The target is carbon monoxide dehydrogenase from Chloroflexota, or possibly one domain of it.

Target sequence: MKFEHNIRVAAPKAKVQAFLDDFEKAALCLPGVEAVKALGDGNYEGRVKVKVGPLGFNMTGRARPESRADGVWTVHGEGKDARVGAGVKAELEATSVEADGGAATDLQVLADVQFSGPLAGLGQPLIKKKADAMVAEFAENLRKAIAAE

Starting minibinder, 65 residues: SKKRKKLFKKAMKILKKAVKKGADPEILKAIIVQMMELAESAKSYEELEEKLDKFEEELEEMLEQ

This is the structural model for those sequences.
């Protein structure tokens, strides 16, 4: 399943880039993230609580963020909820682009996500609606966190 | 007890409705696990009944899509 989002942040590109280079802080902008810990080899482990309709998923997993070039990041991630056999594998690319003459930044996000178990069984429209809502919350949390720095 | 039997019947009704709506085995497992967590978190039969009523309502909305 493929996702595409654009997030406008009212901050210079350098400030947005510095924030996103701290993956632990950036990941905490995602709703439901409870813990993120660096493993020391470029990987992170974490926990995310996600609710889809009335169903709660307690996802645990790993992510590997990489900075490819100035303002481009990739994230490979995977997670599961063993209680229910839910699984997620994600490949994400984020690109920061200067906007409003340098006063703002557009963060362009492309993701390719594979779902397994009950998450795959819920269907694409419901999962897309949930994912869009989570990205909207991430964007708002990101804006607030960067503004407070 | 009468309250325990009522709550069991409510849980079975929720499962039967999900089967009728075509929920696959993995979705049914997720429904069961969620109801077990509601039962573990509820402090009284009354609170569990309220949690199950809300769960049923949200589940019906989800399954009608």
């Amino acid at each position: 399943m493929k996702f595409e989002h654009n997030i406008r942040v009212a901050a210079p590109k350098a400030k947005v880039q510095a924030f996103l280079d701290d993956f632990e802080k950036a990941a905490l902008c995602l709703p439901g993230v409870e813990a993120v810990k660096a493993l020391g080899d470029g990987n992170y482990e974490g926990r995310v609580k996600v609710k889809v309709g009335p169903l709660g998923f307690n996802m645990t997993g790993r992510a590997r963020p990489e900075s490819r070039a100035d303002g481009v990041w990739t994230v490979h991630g995977e997670g599961k909820d063993a209680r229910v056999g839910a699984g997620v594998k994600a490949e994400l690319e984020a690109t920061s682009v200067e906007a409003d003459g340098g006063a703002a930044t557009d963060l362009q996000v492309l993701a390719d996500v594979q779902f397994s178990g009950p998450l795959a069984g819920l269907g694409q429209p419901l999962i897309k609606k949930k994912a869009d809502a989570m990205v909207a919350e991430f964007a708002e949390n990101l804006r607030k966190a960067i503004a407070a720095e | 007890s009468k309250k325990r039997k009522k709550l069991f019947k409510k849980a079975m009704k929720i499962l039967k409705k999900a089967v009728k709506k075509g929920a696959d085995p993995e979705i049914l497992k997720a429904i069961i696990v969620q109801m077990m967590e509601l039962a573990e978190s509820a402090k009284s039969y009354e609170e569990l009944e309220e949690k199950l009523d809300k769960f049923e309502e949200e589940l019906e909305e989800m399954l009608e899509q």

The target site combines a largely nonpolar surface, including Pro54, Leu55, Val84, Pro118 and Leu122, with two positive side chains, Lys51 and Arg83. The binder meets it with helices 2 and 3. All structures and binding changes here are computational predictions, not observations. Each variant is made from, and compared with, the best design so far, called the reference.

## Variant 1

Q: How does A30S+E37D change predicted affinity?

A: It probably lowers it. On helix 2, Ser30 keeps alanine's contact with target Leu55 but loses Val84 and Pro118. Asp37 preserves the salt bridge to target Arg83, so lost nonpolar packing may be the cost.

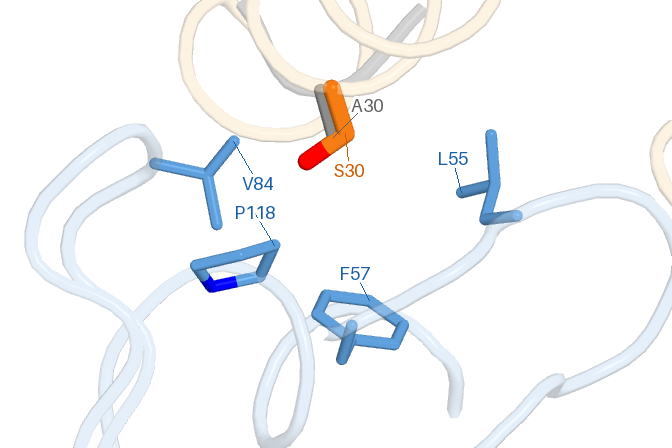
A30S near target Leu55, Val84 and Pro118, with the old side chain gray, the new orange and target residues blue. Each close-up shows one of several predicted models, with close polar atoms joined by dashes; the description keeps to bonds found in a majority of the models.

## Variant 2

Q: Does E37R+L59I+M62K improve recognition of the target?

A: No, predicted recognition worsens greatly. The binder sits differently, and all three positions lose steady contact. Arg37 plausibly repels target Arg83, while Lys62 brings charge to a nonpolar patch that methionine covers in the reference.

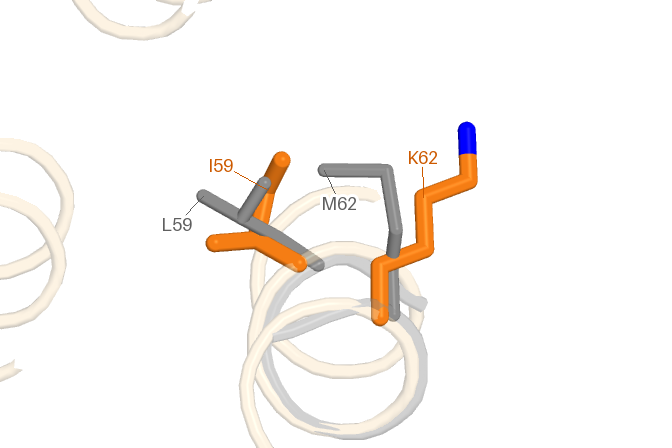
M62K and L59I, with the old binder laid onto the new pose.

## Variant 3

Q: Is the binder worse than the reference after E26S+F55H?

A: Yes, it is predicted to bind far worse. Ser26 loses target Gly117. On helix 3, His55 gains a hydrogen bond to the backbone of target Pro54, but both it and binder Met62 lose target Leu55, apparently a poor trade.

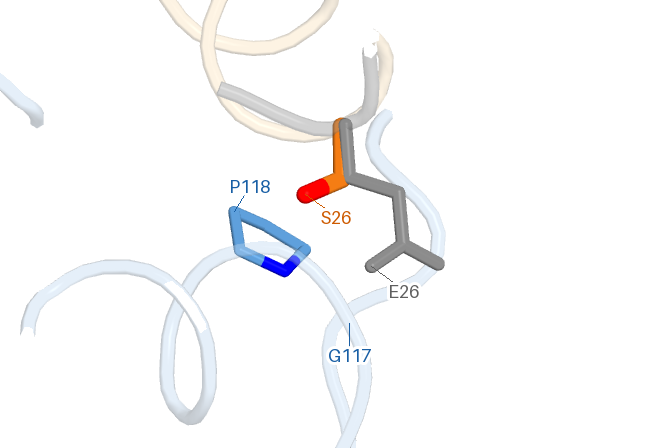
E26S beside target Gly117 and Pro118.

## Variant 4

Q: Hypothetically, would E26N+A30I+M62F make binding worse or better?

A: Worse, by prediction. Ile30 adds target Phe57, and Phe62 exchanges target Leu122 for Val52 and Gly53. However, binder Asn26, Ile27 and Phe55 lose target Gly117, Pro118 and Leu55, respectively. The added bulk may unsettle its neighbours.

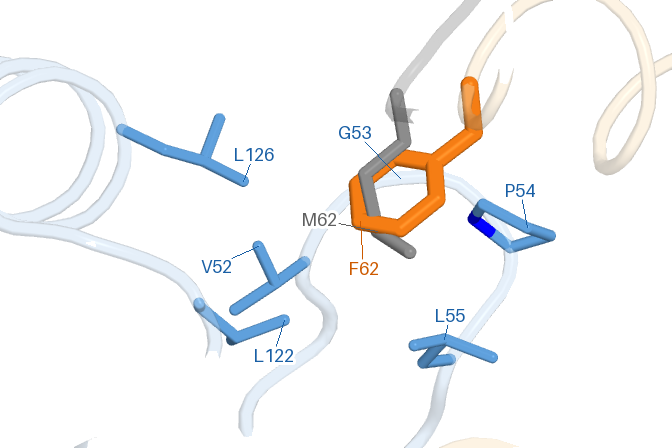
M62F among target Val52, Pro54, Leu55, Leu122 and Leu126.

## Variant 5

Q: Is E26R+A30M harmful or helpful?

A: Helpful, the prediction says, and this becomes the reference. Arg26 adds target Ala120, while Met30 adds target Gly56 and Phe57. Binder Asp24, Gln34 and Met62 also gain target Gly121, Leu55 and Val52, respectively. Long, flexible side chains may follow this surface well, though neither mutation is tested alone.

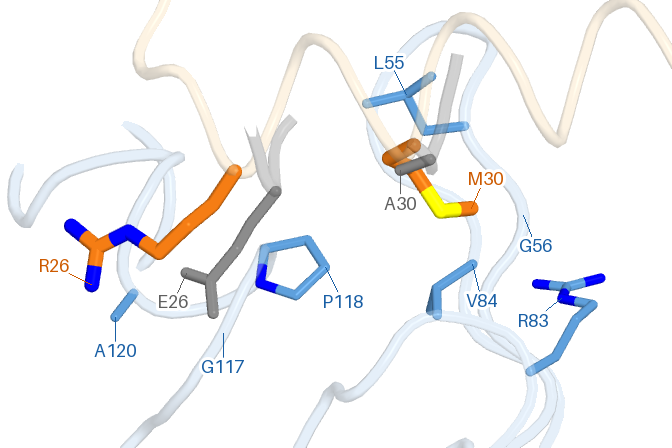
A30M and E26R with target Leu55, Gly56, Val84, Pro118 and Ala120.

## Variant 6

Q: How does M30L+Q34M change expected affinity?

A: It probably lowers it. Both positions let go of target Gly56: Leu30 no longer rests against it, and Met34 lacks the amide with which glutamine hydrogen-bonds to its backbone.

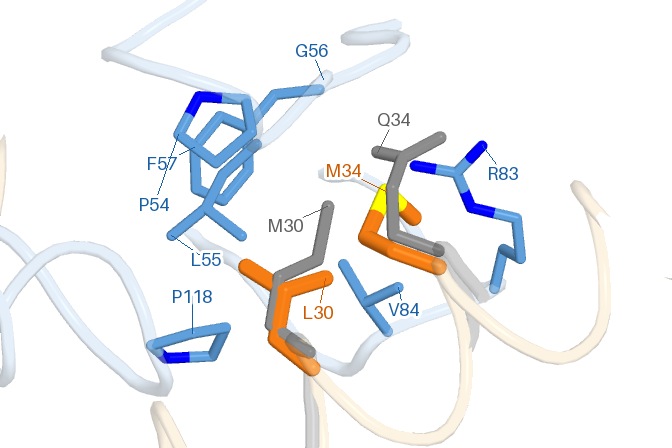
M30L and Q34M near target Leu55, Gly56 and Phe57.

## Variant 7

Q: Does R26E+I31V+E40R confer better recognition?

A: No, modelled recognition worsens. Glu26 gives up target Ala120, and binder Asp24 leaves target Gly121. Before and after, position 31 only grazes target Leu55 and position 40 has no lasting partner, which casts suspicion on R26E.

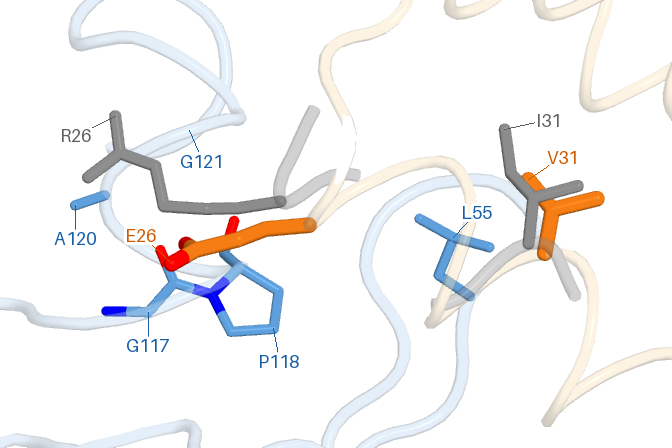
R26E and I31V with target Leu55, Pro118, Ala120 and Gly121.

## Variant 8

Q: Does E37L+L59I leave a worse binder than the reference?

A: Yes, computed binding is much worse. Uncharged Leu37 cannot keep the salt bridge to target Arg83, probably the main loss, since Ile59 still meets target Pro54. Binder Gln34 and Met62 also shed some packing.

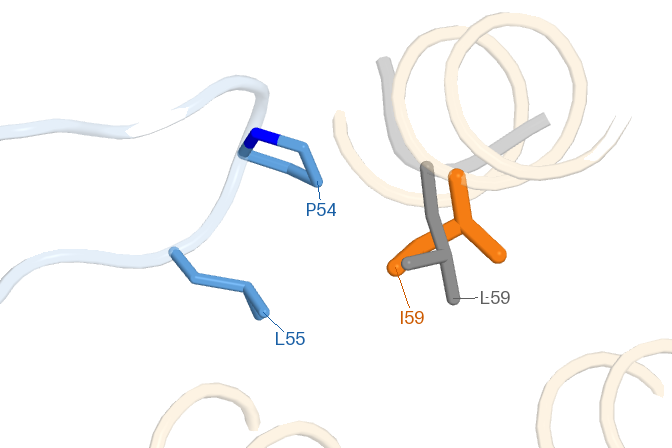
L59I beside target Pro54 and Leu55.

## Variant 9

Q: Would M30I+V33W+Q34H make binding worse or better?

A: Far worse, as modelled. Ile30 loses target Gly56 and Phe57, yet Trp33 retains valine's partners and His34 keeps the backbone hydrogen bond. Stiffer, bulkier side chains may fit poorly, but the contacts hardly explain so large a drop.

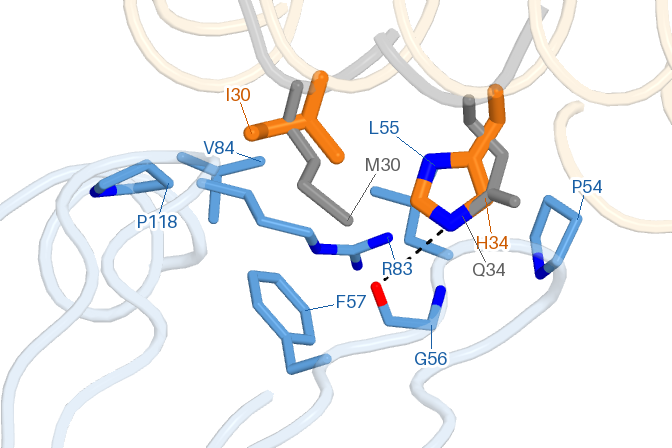
M30I and Q34H near target Leu55, Gly56, Phe57 and Val84.

## Variant 10

Q: Is R26W+I31F harmful or helpful?

A: Very harmful, by prediction. The binder cannot be placed reliably, so its new contacts are unknown. Two large aromatic groups on helix 2 might obstruct its approach to target Pro118 and Leu55.

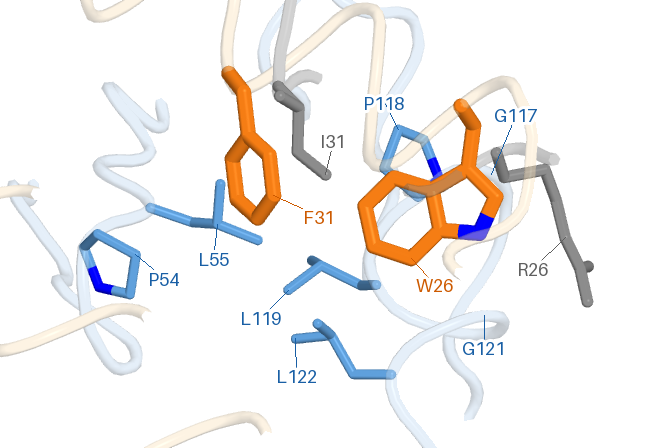
R26W and I31F with target Leu55, Gly117, Pro118 and Leu122.

## Variant 11

Q: What does D24A+R26Q+M62H do to predicted affinity?

A: It lowers it sharply. The binder shifts, all three positions disengage, and binder Ile27 and Leu59 lose packing too. Polar histidine may be a poor substitute for methionine against target Leu122 and Leu126.

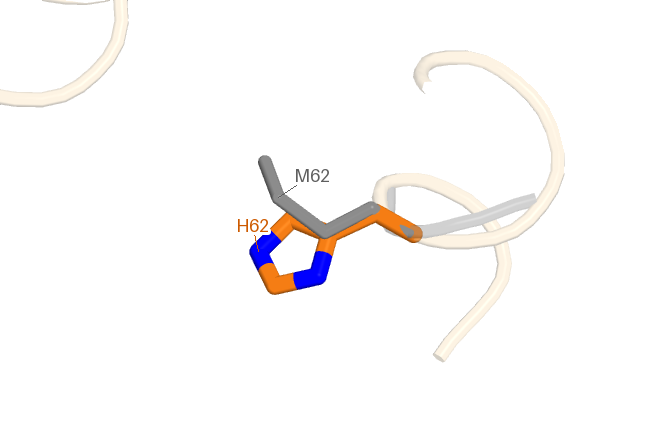
M62H, with the old binder superimposed on the new pose.

## Variant 12

Q: Does M30S+M36K+E37D improve recognition?

A: Yes, predicted recognition improves, making this the reference. The contacts do not explain why: Ser30 retains only target Leu55, Asp37 keeps the bridge to target Arg83, and position 36 remains without a steady partner. Ser30 and Asp37 also occur in the unfavourable variant 1, so their setting, now including Arg26 and Lys36, seems to matter.

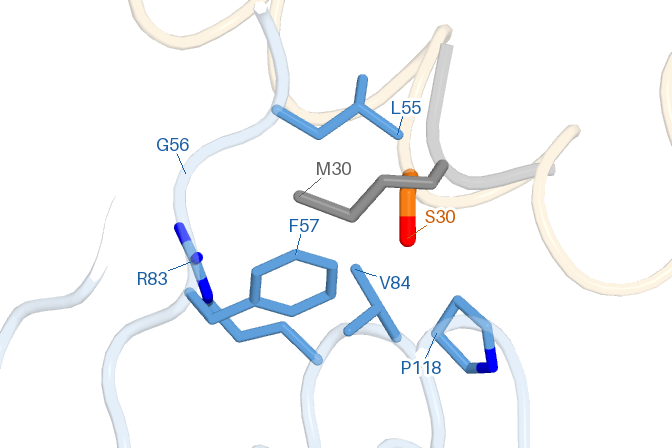
M30S near target Leu55, Gly56, Phe57 and Val84.

## Variant 13

Q: Is the binder worse than the reference after V33K+D37G?

A: Yes, it is expected to bind far worse. Gly37 forfeits the salt bridge and may loosen helix 2. Lys33 still touches target Val84 but puts positive charge near target Arg83.

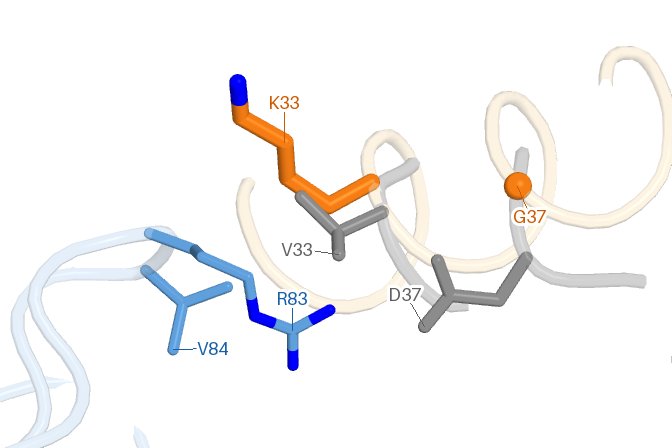
V33K and D37G beside target Arg83 and Val84.

## Variant 14

Q: Hypothetically, would F55L+E58A+L59Y weaken or strengthen binding?

A: It is predicted to weaken it greatly, and no dependable placement emerges. In the reference, all three helix 3 residues lie against target Pro54, and Glu58 pairs with target Lys51. Reshaping this cluster while removing its charge plausibly undoes an anchor.

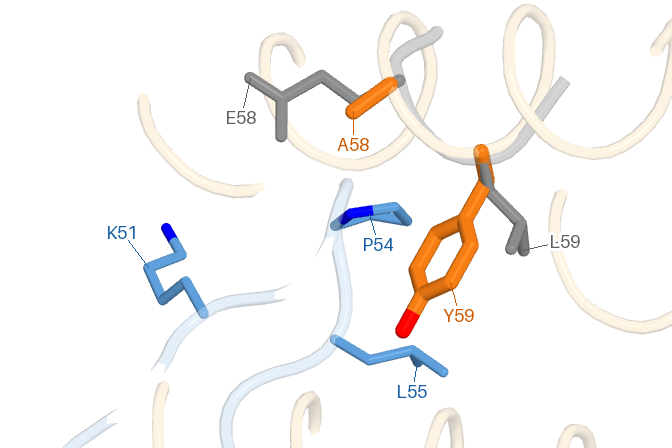
L59Y and E58A with target Lys51, Pro54 and Leu55.

## Variant 15

Q: Is K3T+R26E harmful or helpful?

A: Very harmful, according to the computation. Position 3, on helix 1, has no stable contact either way. Glu26 swaps target Ala120 for Pro118, and binder Asp24 loses target Gly121. This echoes variant 7 and suggests that Arg26 matters, without isolating it.

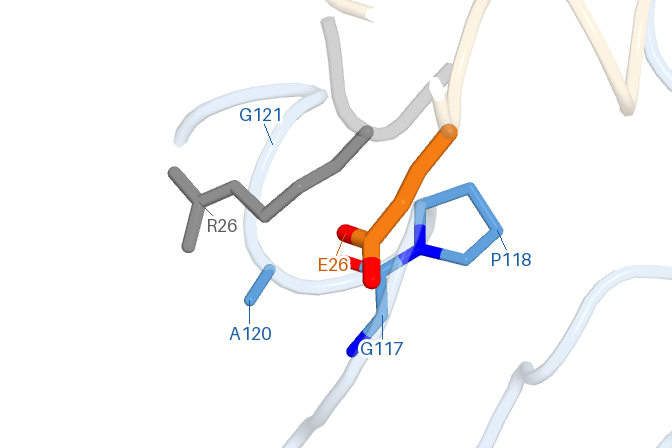
R26E near target Gly117, Pro118, Ala120 and Gly121.

## Variant 16

Q: How does S30N+Q34S+Q65A change modelled affinity?

A: It probably lowers it a great deal. Asn30 adds target Phe57 and Val84, and both it and Ser34 hydrogen-bond to the backbone of target Gly56. The binder's terminal position 65 stays out of the interface. These contacts leave the decline unexplained.

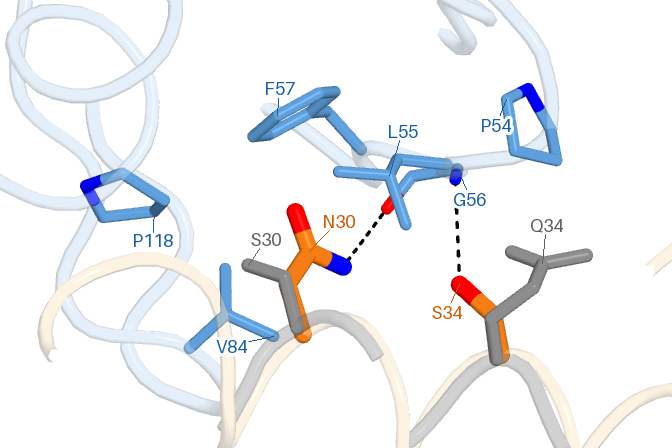
S30N and Q34S with target Leu55, Gly56, Phe57 and Val84.

## Variant 17

Q: Does S30M+E58V confer improved recognition?

A: No, predicted recognition worsens. Met30 regains target Gly56, Phe57 and Val84, but binder Lys29 loses that valine. Val58 stays against target Pro54 while giving up the salt bridge to target Lys51, a loss that may outweigh the extra packing.

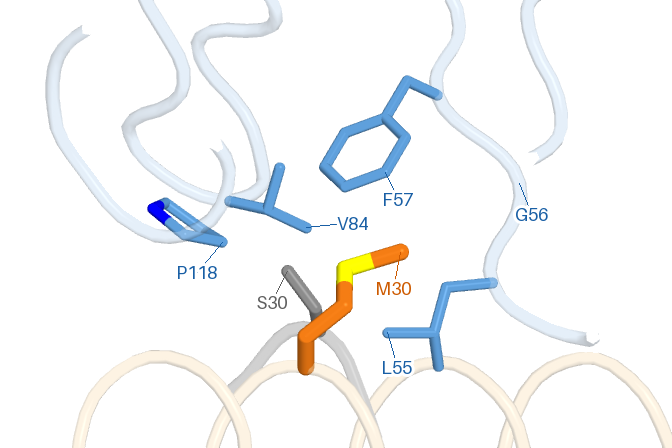
S30M near target Leu55, Gly56, Phe57 and Val84.

## What the target wants

The best design overall is variant 12, which carries E26R+A30S+M36K+E37D relative to the start and is predicted to bind better, with a confidently modelled interface.

Final sequence: SKKRKKLFKKAMKILKKAVKKGADPRILKSIIVQMKDLAESAKSYEELEEKLDKFEEELEEMLEQ

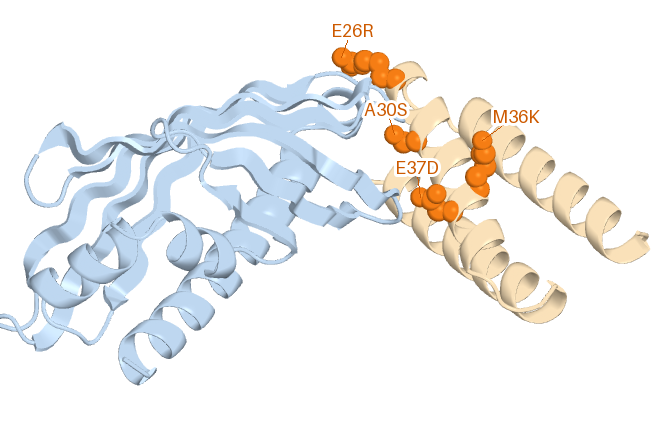
The final complex, with the target pale blue, the binder pale orange and side chains that differ from the start as orange spheres.

The predictions favor a nonpolar centre supported by salt bridges. Binder Phe55, Leu59 and Met62 gather around target Pro54, with Met62 extending to target Leu122 and Leu126. Binder Ile27 covers target Pro118, Gly121 and Leu122, and binder Val33 meets target Val84. An acid at binder position 37, aspartate or glutamate, pairs with target Arg83, as binder Glu58 does with target Lys51.

On helix 2, the predictions also favor Arg26 against target Gly117 and Ala120, with Gln34 and Lys29 hydrogen-bonding to the backbones of target Gly56 and Arg83, respectively. Binder position 30 takes methionine or serine depending on its surroundings, and more contact there does not guarantee better predicted binding.

Because every variant combines mutations, these preferences are inferences. They argue against removing either of those acids, placing charged or polar side chains at binder positions 55 and 62, and crowding helix 2 with large aromatic groups.